# Nanobody design review: an XRE family regulator from Nocardioides

The starting design was a nanobody (VHH) for which no reliable binding position could be modelled. Its target was an XRE family transcriptional regulator from Nocardioides, possibly a single domain of that protein.

Target sequence: MATPEHVLMSDAIFLSMSGEGRRLRERADVSVPEVAAAAGTDVLTLLRWETGQVLPSGSQSMDWARVVHVLRCREPASHDALDGSCPCS

Starting nanobody: QVQLVESGGGLVQPGGSLRLSCAASGSISDIYINGWYRQAPGKQRELVAHITREGVINYADSVKGRFTISRDNAKNTVYLQMNSLKPEDTAVYYCNEIPPEDDEDGNSLRIIGQSWGQGTQVTVSS

Structure prediction before any mutation:
């Protein structure tokens, strides 16, 4: 079963509020414009989401929620540290 | 605006438990997100846990499996049950609320109406 959208959104909100969204992107060595394009949004909105200045919500932010989910799955520590599996999509 | 009062902190030995309470002066049933943060000396405030109105819960990795957030709408109180406490959990703990958004387009939430109390001190030491 795919991860429910409400869970993806809650995870994205948490990454936004904690500031971890920016650190996650930086660890993945991916640029702001690349993530903004993948998330279907502009650079300014992405920066605000990543720092918690504005929280993601609604359908337009769902693509960012999916992007950060994928980035978390790419990290070796997330596979080993949490549950031994990674539900990548 | 809503006033928030944290309580339940104290001195506890490693491996011990505490339950923090966040009592709100108004109804919490419409609040979109309730959260717990902590700040250790010399560190930035960090998000520990949040719970949405729909009941979706997230924890920081450092507390996952040991802490449990919950809401009691009838008592207008949010709880943080902390088990298996470690010295690195020593901090002042704060709660906050994010009210419902006005933006019907669904693009982004704004953080409006944050309430930060004095916090409650949790000290984990032998």
């Amino acid at each position: 079963m795919a991860t429910p959208e409400h869970v993806l959104m809650s995870d994205a909100i948490f990454l936004s509020m904690s500031g971890e969204g920016r650190r996650l992107r930086e660890r993945a060595d991916v640029s702001v414009p690349e993530v903004a394009a993948a998330a279907g949004t502009d650079v300014l909105t992405l920066l605000r989401w990543e720092t918690g200045q504005v929280l993601p919500s609604g359908s337009q932010s769902m693509d960012w929620a999916r992007v950060v989910h994928v980035l978390r799955c790419r990290e070796p520590a997330s596979h080993d540290a949490l549950d031994g599996s990674c539900p990548c999509s | 605006q809503v006033q928030l009062v944290e309580s339940g902190g104290g001195l506890v030995q490693p491996g011990g438990s505490l339950r923090l309470s966040c009592a709100a002066s108004g109804s919490i049933s419409d609040i979109y997100i309730n959260g717990w943060y902590r700040q250790a000396p010399g560190k930035q405030r960090e998000l520990v846990a949040h719970i949405t109105r729909e009941g979706v819960i997230n924890y920081a990795d450092s507390v996952k499996g040991r802490f449990t957030i919950s809401r009691d709408n009838a008592k207008n109180t949010v709880y943080l049950q902390m088990n298996s406490l470690k010295p690195e959990d020593t901090a002042v703990y704060y709660c906050n609320e994010i009210p419902p958004e006005d933006d019907e387009d669904g693009n982004s939430l704004r953080i409006i109406g944050q309430s930060w109390g004095q916090g409650t001190q949790v000290t984990v030491s032998s």

All structures and binding changes here were predicted by computation, and none was observed experimentally. Residues are numbered sequentially along each chain, not by an antibody scheme. Each variant was built on, and compared with, the best design so far, called the incumbent. Edits always refer to the nanobody.

## 1. Tyr59Asp, Ile98Asp and Ile111Ser

Tyr59Asp in CDR2, with Ile98Asp and Ile111Ser in CDR3, gave a predicted loss. Three largely hydrophobic side chains became polar or charged, but neither design settled on the target, so contacts could not explain the difference. The start remained the incumbent.

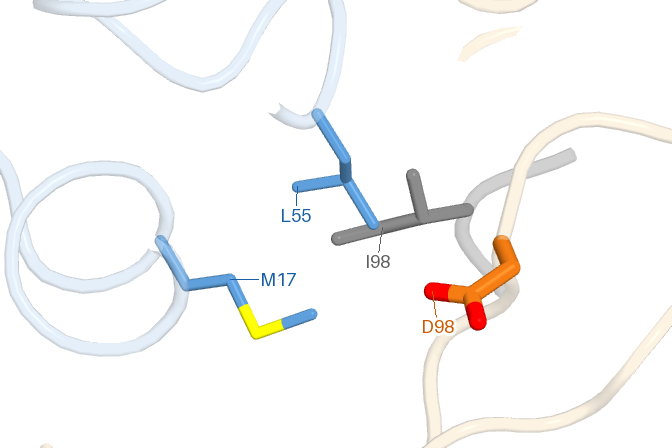
Ile98Asp near target Met17 and Leu55, with the old binder laid onto the new pose; close-ups show old side chains in gray, new ones in orange and target residues in blue. Dashes in these pictures mark polar contacts in a single prediction; the text counts only contacts that most of the models share.

## 2. Leu109Ile

Leu109Ile in CDR3 left predicted binding about the same. The swap moved a branch in the side chain while preserving its size and hydrophobicity. The binding position stayed uncertain, and the edit was not kept.

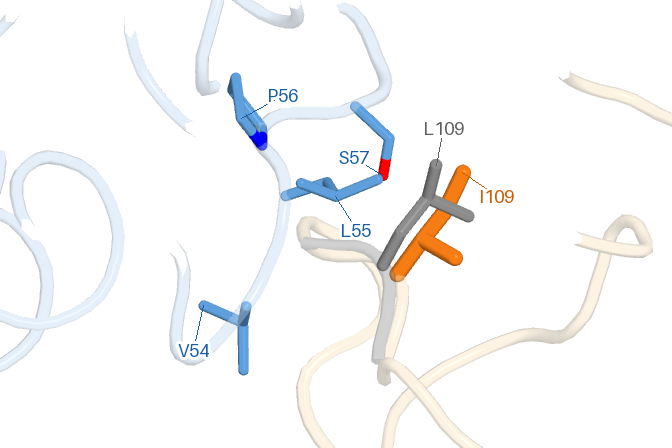
Leu109Ile beside target Val54, Leu55, Pro56 and Ser57.

## 3. Ile33Val

With Ile33Val in CDR1, the nanobody was expected to be a far stronger binder. It now adopted a well-defined position, with Val33 resting against the target's helical Ile13 and Met17. Valine is one carbon smaller than isoleucine and still nonpolar, so it may have fitted this hydrophobic surface more comfortably. This variant became the incumbent.

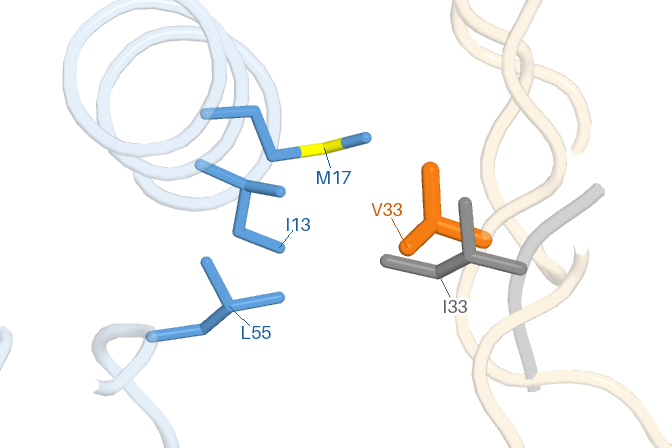
Ile33Val with target Ile13, Met17 and Leu55.

## 4. Gly106Ser and Ile111Val

Gly106Ser and Ile111Val, both in CDR3, produced a predicted gain. Ser106 only grazed target Ser57 and Gly58, as the glycine had, while Val111 kept isoleucine's contact with target Leu55. Serine may have restrained the loop, or valine may have fitted better, but the unchanged contacts settled neither idea. Both edits were carried forward.

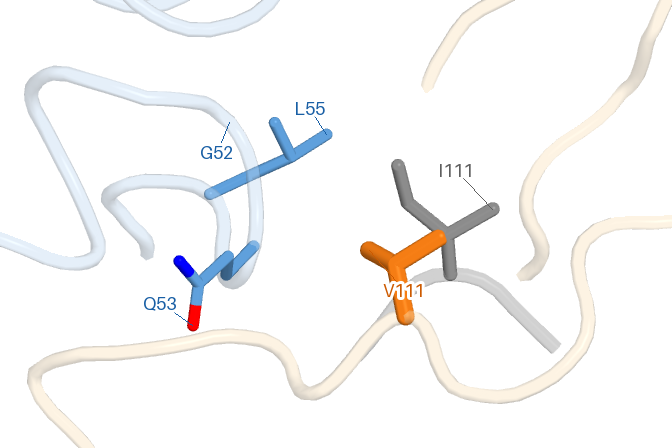
Ile111Val near target Gly52, Gln53 and Leu55.

## 5. Glu54Ser, Val111Gln and Gln114Tyr

Glu54Ser in CDR2, combined with Val111Gln and Gln114Tyr in CDR3, was predicted to bind far more weakly. The variant had no dependable placement. In the incumbent, Glu54 lay against target His6 and Val111 against target Leu55, while Gln114 had no lasting contact. Shortening the first or making the second polar could have undermined the interface. The incumbent stood.

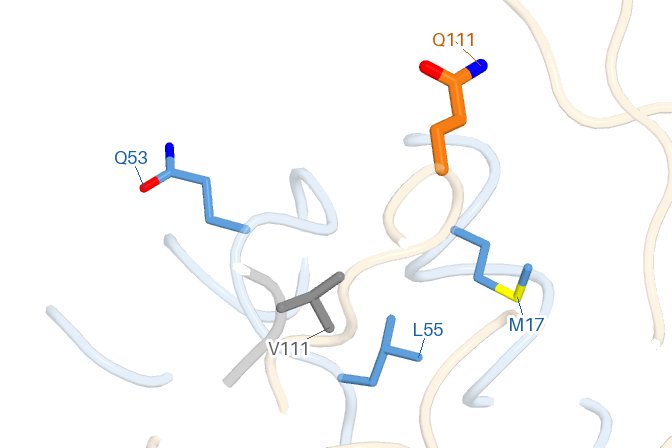
Val111Gln near target Met17, Gln53 and Leu55, with the variant laid onto the earlier design's pose.

## 6. Glu101Gly and Leu109Tyr

The CDR3 pair Glu101Gly and Leu109Tyr brought a predicted loss. Neither residue at 101 engaged the target consistently. Tyr109 preserved leucine's backbone hydrogen bond to target Leu55 and its contact with target Ser57. Elsewhere, however, nanobody Tyr37 lost target Met17, and nanobody Ser108 lost its hydrogen bond to target Trp49. Added flexibility or bulk may have disturbed the fit, and both edits were dropped.

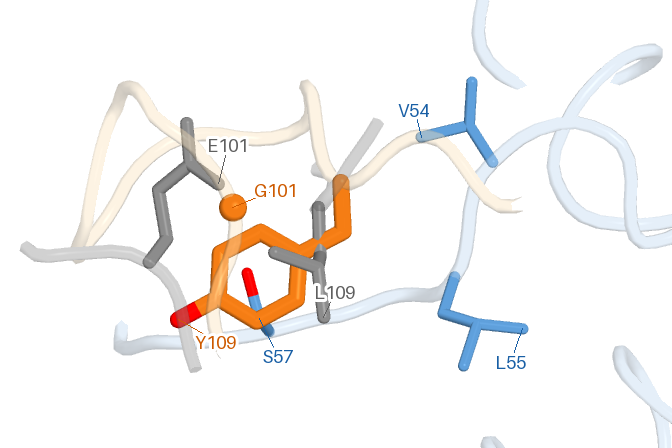
Leu109Tyr and Glu101Gly with target Val54, Leu55 and Ser57.

## 7. Asn58Phe, Asp105Asn and Leu109Tyr

Asn58Phe in CDR2, with Asp105Asn and Leu109Tyr in CDR3, was expected to make a much weaker binder. The complex could no longer be modelled with confidence. Asn58 had hydrogen-bonded to target Ser10 and Asp11 and leaned on target Phe14, whereas Asp105 had only brushed target Gln60. Since Tyr109 had previously allowed a defined complex, crowding by Phe58 was a plausible but unisolated cause. Nothing was kept.

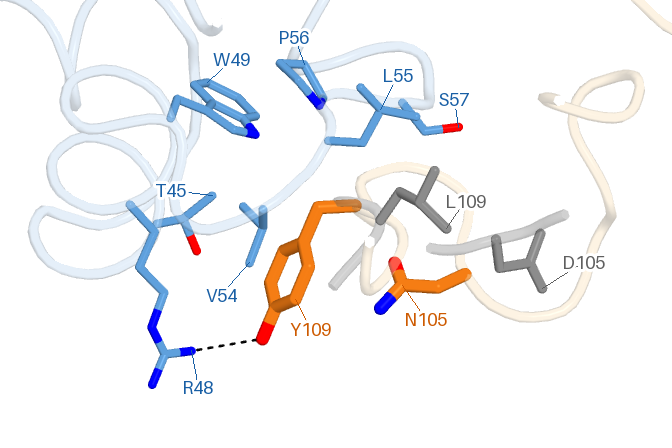
Leu109Tyr and Asp105Asn with target Arg48, Trp49 and the Val54 to Ser57 loop.

## 8. Thr52Ile and Asn58Gly

With Thr52Ile and Asn58Gly in CDR2, the nanobody was predicted to bind more tightly. Ile52 retained threonine's contact with target Ser10. Gly58 gave up the hydrogen bonds to target Ser10 and Asp11 and scarcely reached target Phe14.

In exchange, nanobody His50 came against target Ser10 and hydrogen-bonded to its backbone, and nanobody Val56 met target His6. The pair may have let CDR2 sit more snugly along the helix, which would make Asn58's hydrogen bonds dispensable. Both edits joined the incumbent.

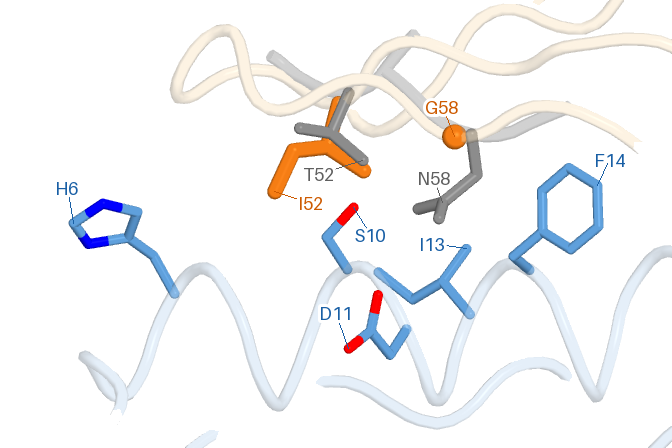
Thr52Ile and Asn58Gly with target His6, Ser10, Asp11, Ile13 and Phe14.

## 9. Tyr32Phe, Gly35Asp and Tyr59His

Tyr32Phe and Gly35Asp in CDR1, plus Tyr59His in CDR2, caused a large predicted loss. No reliable placement remained. Tyr32 had contacted target Ile13 and Ser57 and hydrogen-bonded to the backbone of target Pro56, probably through the hydroxyl that phenylalanine lacks. Asp35 put a charge where glycine had skimmed hydrophobic target Met17. Either could have mattered, as could replacing Tyr59 at the edge of target Phe14. The variant was discarded.

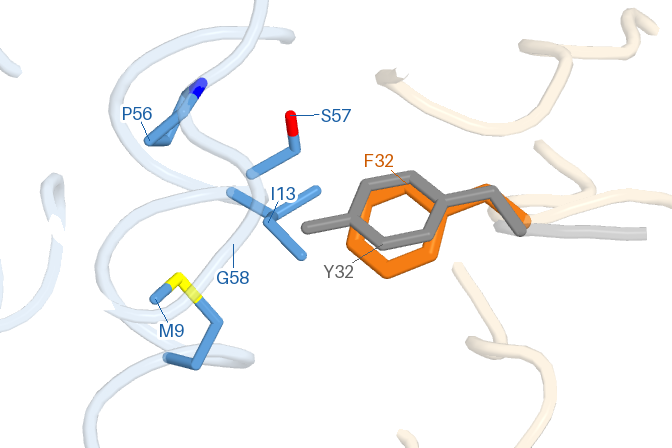
Tyr32Phe near target Ile13, Pro56 and Ser57, with the variant laid onto the earlier design's pose.

## 10. Tyr32Asp, Asp105Asn and Leu109Tyr

The variant carrying Tyr32Asp in CDR1 and Asp105Asn and Leu109Tyr in CDR3 was predicted to bind far more weakly. Short, charged Asp32 held none of tyrosine's contacts with target Ile13, Pro56 and Ser57. Position 105 had no persistent partner before or after, and Tyr109 kept the backbone bond to target Leu55. Losing Tyr32's bridge between the target's helix and loop seemed the likeliest explanation. The incumbent was unchanged.

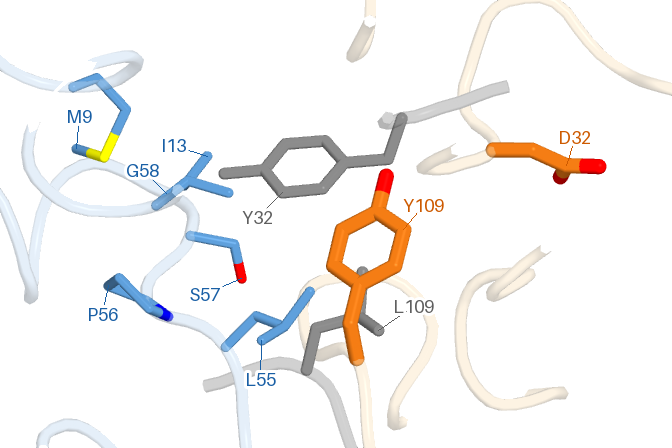
Leu109Tyr and Tyr32Asp with target Ile13, Leu55, Pro56 and Ser57.

## 11. Tyr59Lys and Ser108Phe

Tyr59Lys in CDR2 and Ser108Phe in CDR3 yielded a predicted loss. Lys59 remained marginal to target Phe14, like the tyrosine. Ser108 had sat against target Val54, but the larger Phe108 made only glancing contact, suggesting that the ring could not use serine's space. The added charge at 59 may also have contributed. Neither edit was retained.

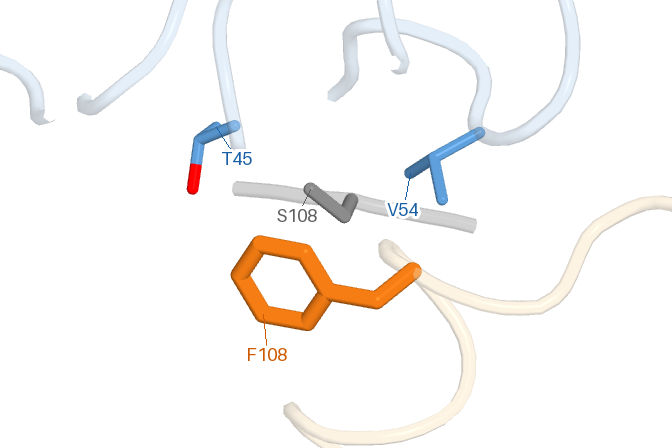
Ser108Phe near target Thr45 and Val54, with the old binder laid onto the new pose.

## 12. Tyr59Phe, Asp102Leu and Arg110Thr

Tyr59Phe in CDR2, together with Asp102Leu and Arg110Thr in CDR3, was expected to give a stronger binder. Phe59 still only skirted target Phe14, and Leu102 lightly touched target Ser57 where aspartate had no regular partner. Arg110 had placed a positive charge near target Arg48, while neutral Thr110 made no lasting contact.

Nanobody Asp103 gained a salt bridge to target Arg48, and nanobody Tyr32 reached target Leu55, although framework Lys64 now approached the like charge of target Arg72. Relieving repulsion at Arg48 plausibly helped, but no edit was tested alone. All three were carried forward.

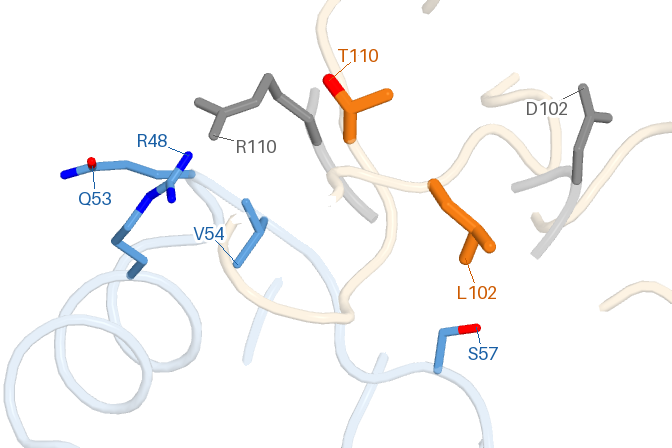
Arg110Thr and Asp102Leu with target Arg48, Gln53, Val54 and Ser57.

## 13. Val33Ile and Ile52Thr

Restoring two starting residues, through Val33Ile in CDR1 and Ile52Thr in CDR2, led to a large predicted loss. Ile33 touched both Ile13 and Met17 of the target, whereas Val33 in this incumbent touched only Met17. Thr52 kept target Ser10 but lost the contact Ile52 had by now made with target Ile13.

Nanobody Tyr32 also lost target Leu55, Ser57 and its bond to Pro56. The larger residue at 33 may have gained contact at its neighbour's expense, though Thr52 could share responsibility. The incumbent stayed.

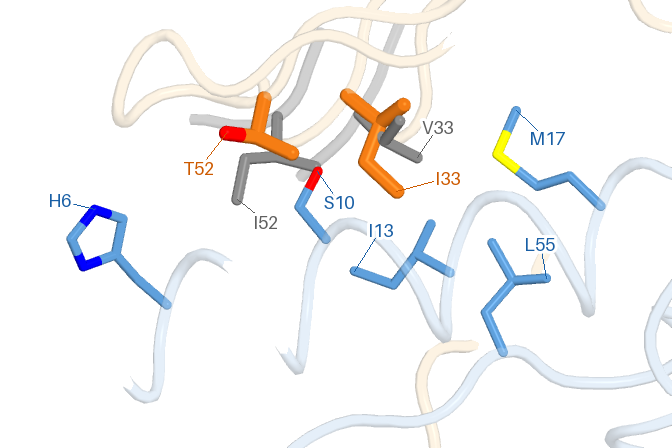
Val33Ile and Ile52Thr with target Ser10, Ile13, Met17 and Leu55.

## 14. Val33Ala and Ile98Ser

Val33Ala in CDR1 with Ile98Ser in CDR3 was expected to be a far weaker binder. Its position on the target became uncertain. Val33 had covered target Met17 and Ile98 target Leu55, so shrinking both probably left too little nonpolar surface to anchor the nanobody. Both edits were rejected.

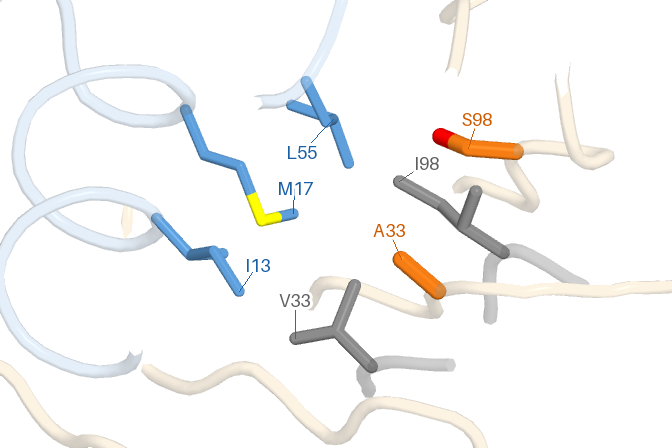
Val33Ala and Ile98Ser with target Ile13, Met17 and Leu55.

## 15. Ile98Val and Ser106Thr

Ile98Val and Ser106Thr in CDR3 made essentially no difference to predicted binding. Val98 maintained the hydrophobic contact with target Leu55. Thr106 settled against target Thr45, where serine had only grazed target Thr45, Arg48 and Val54. Meanwhile, nanobody Tyr32 lost target Leu55, and nanobody Asp103 lost its salt bridge to target Arg48. These changes may have cancelled out, and the incumbent was retained.

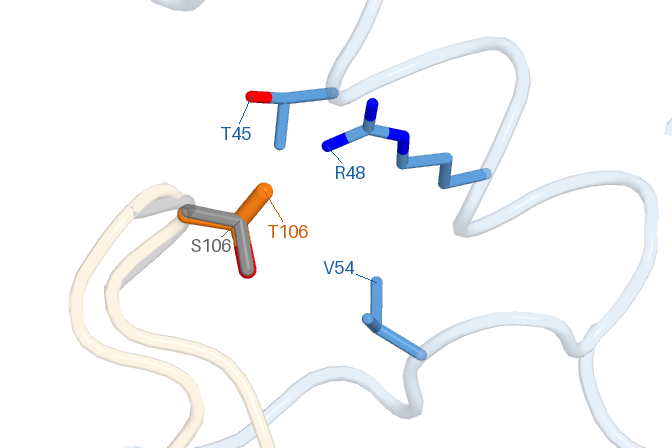
Ser106Thr with target Thr45, Arg48 and Val54.

## 16. Phe59Tyr and Pro100Ala

With Phe59Tyr in CDR2 and Pro100Ala in CDR3, the nanobody was predicted to bind much more weakly. Position 59 remained at the fringe of target Phe14, and neither residue at 100 held a target contact. Yet the nanobody shifted, and its Tyr32 lost target Ile13, Leu55 and the bond to Pro56. Because earlier incumbents had accommodated Tyr59, losing proline's constraint on CDR3 seemed the likelier cause. Neither edit was adopted.

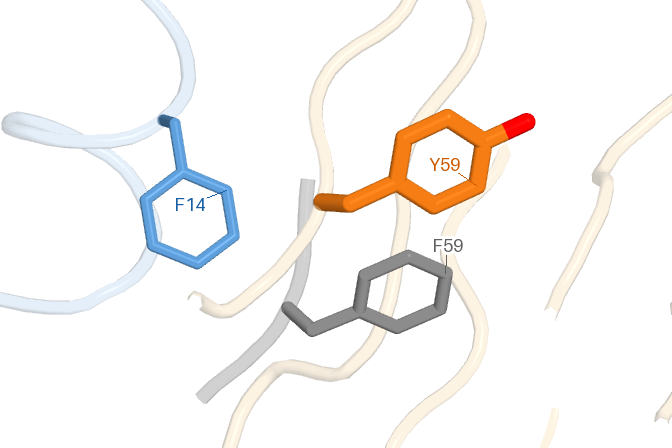
Phe59Tyr beside target Phe14.

## The final design

The best design was variant 12, carrying Ile33Val, Thr52Ile, Asn58Gly, Tyr59Phe, Asp102Leu, Gly106Ser, Arg110Thr and Ile111Val. It had a confidently modelled interface and was predicted to bind far more tightly than the start.

Final nanobody: QVQLVESGGGLVQPGGSLRLSCAASGSISDIYVNGWYRQAPGKQRELVAHIIREGVIGFADSVKGRFTISRDNAKNTVYLQMNSLKPEDTAVYYCNEIPPELDEDSNSLTVIGQSWGQGTQVTVSS

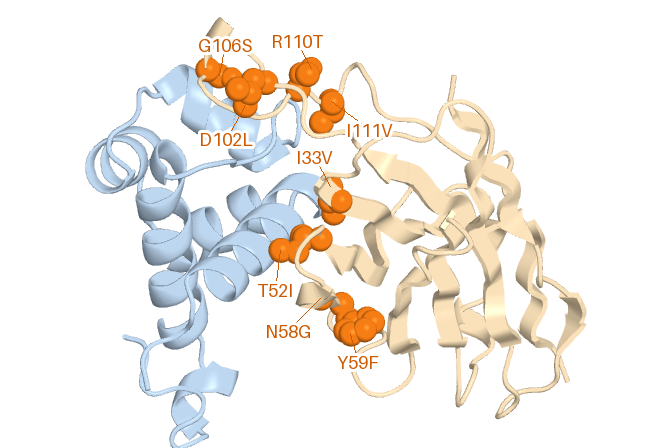
The whole final complex, with the target in pale blue, the nanobody in pale orange and side chains that differ from the start as orange spheres.

## What this target wants from a binder

The predictions favored close, mostly nonpolar coverage of the target's helix from His6 to Ser18. Nanobody Val33 and framework Tyr37 and Leu47 covered target Met17, with Leu47 also meeting Phe14. Nanobody His50 hydrogen-bonded to target Ser10, supported by aliphatic Ile52 and Val56, and glycine at 58 accompanied a gain. Valine at 33 was the only gain isolated to one edit.

On the target's Val54 to Ser57 loop, the models favored aliphatic residues at nanobody 98 and 111 against Leu55, and a backbone hydrogen bond from Leu109. Small, polar Ser108 bonded to nearby target Trp49. Nanobody Tyr32 linked loop and helix, apparently using both ring and hydroxyl. Near target Arg48, acidic Asp103 and a neutral residue at 110 were favored, while the like-charge approach of nanobody Lys64 to target Arg72 remained unaddressed.

The predictions argued against replacing Tyr32 or Pro100, departing from valine at 33, placing polar residues at 98 or 111, and adding aromatic bulk at 58, 108 or 109. Most of these warnings came from combined edits, so they are provisional for any single position.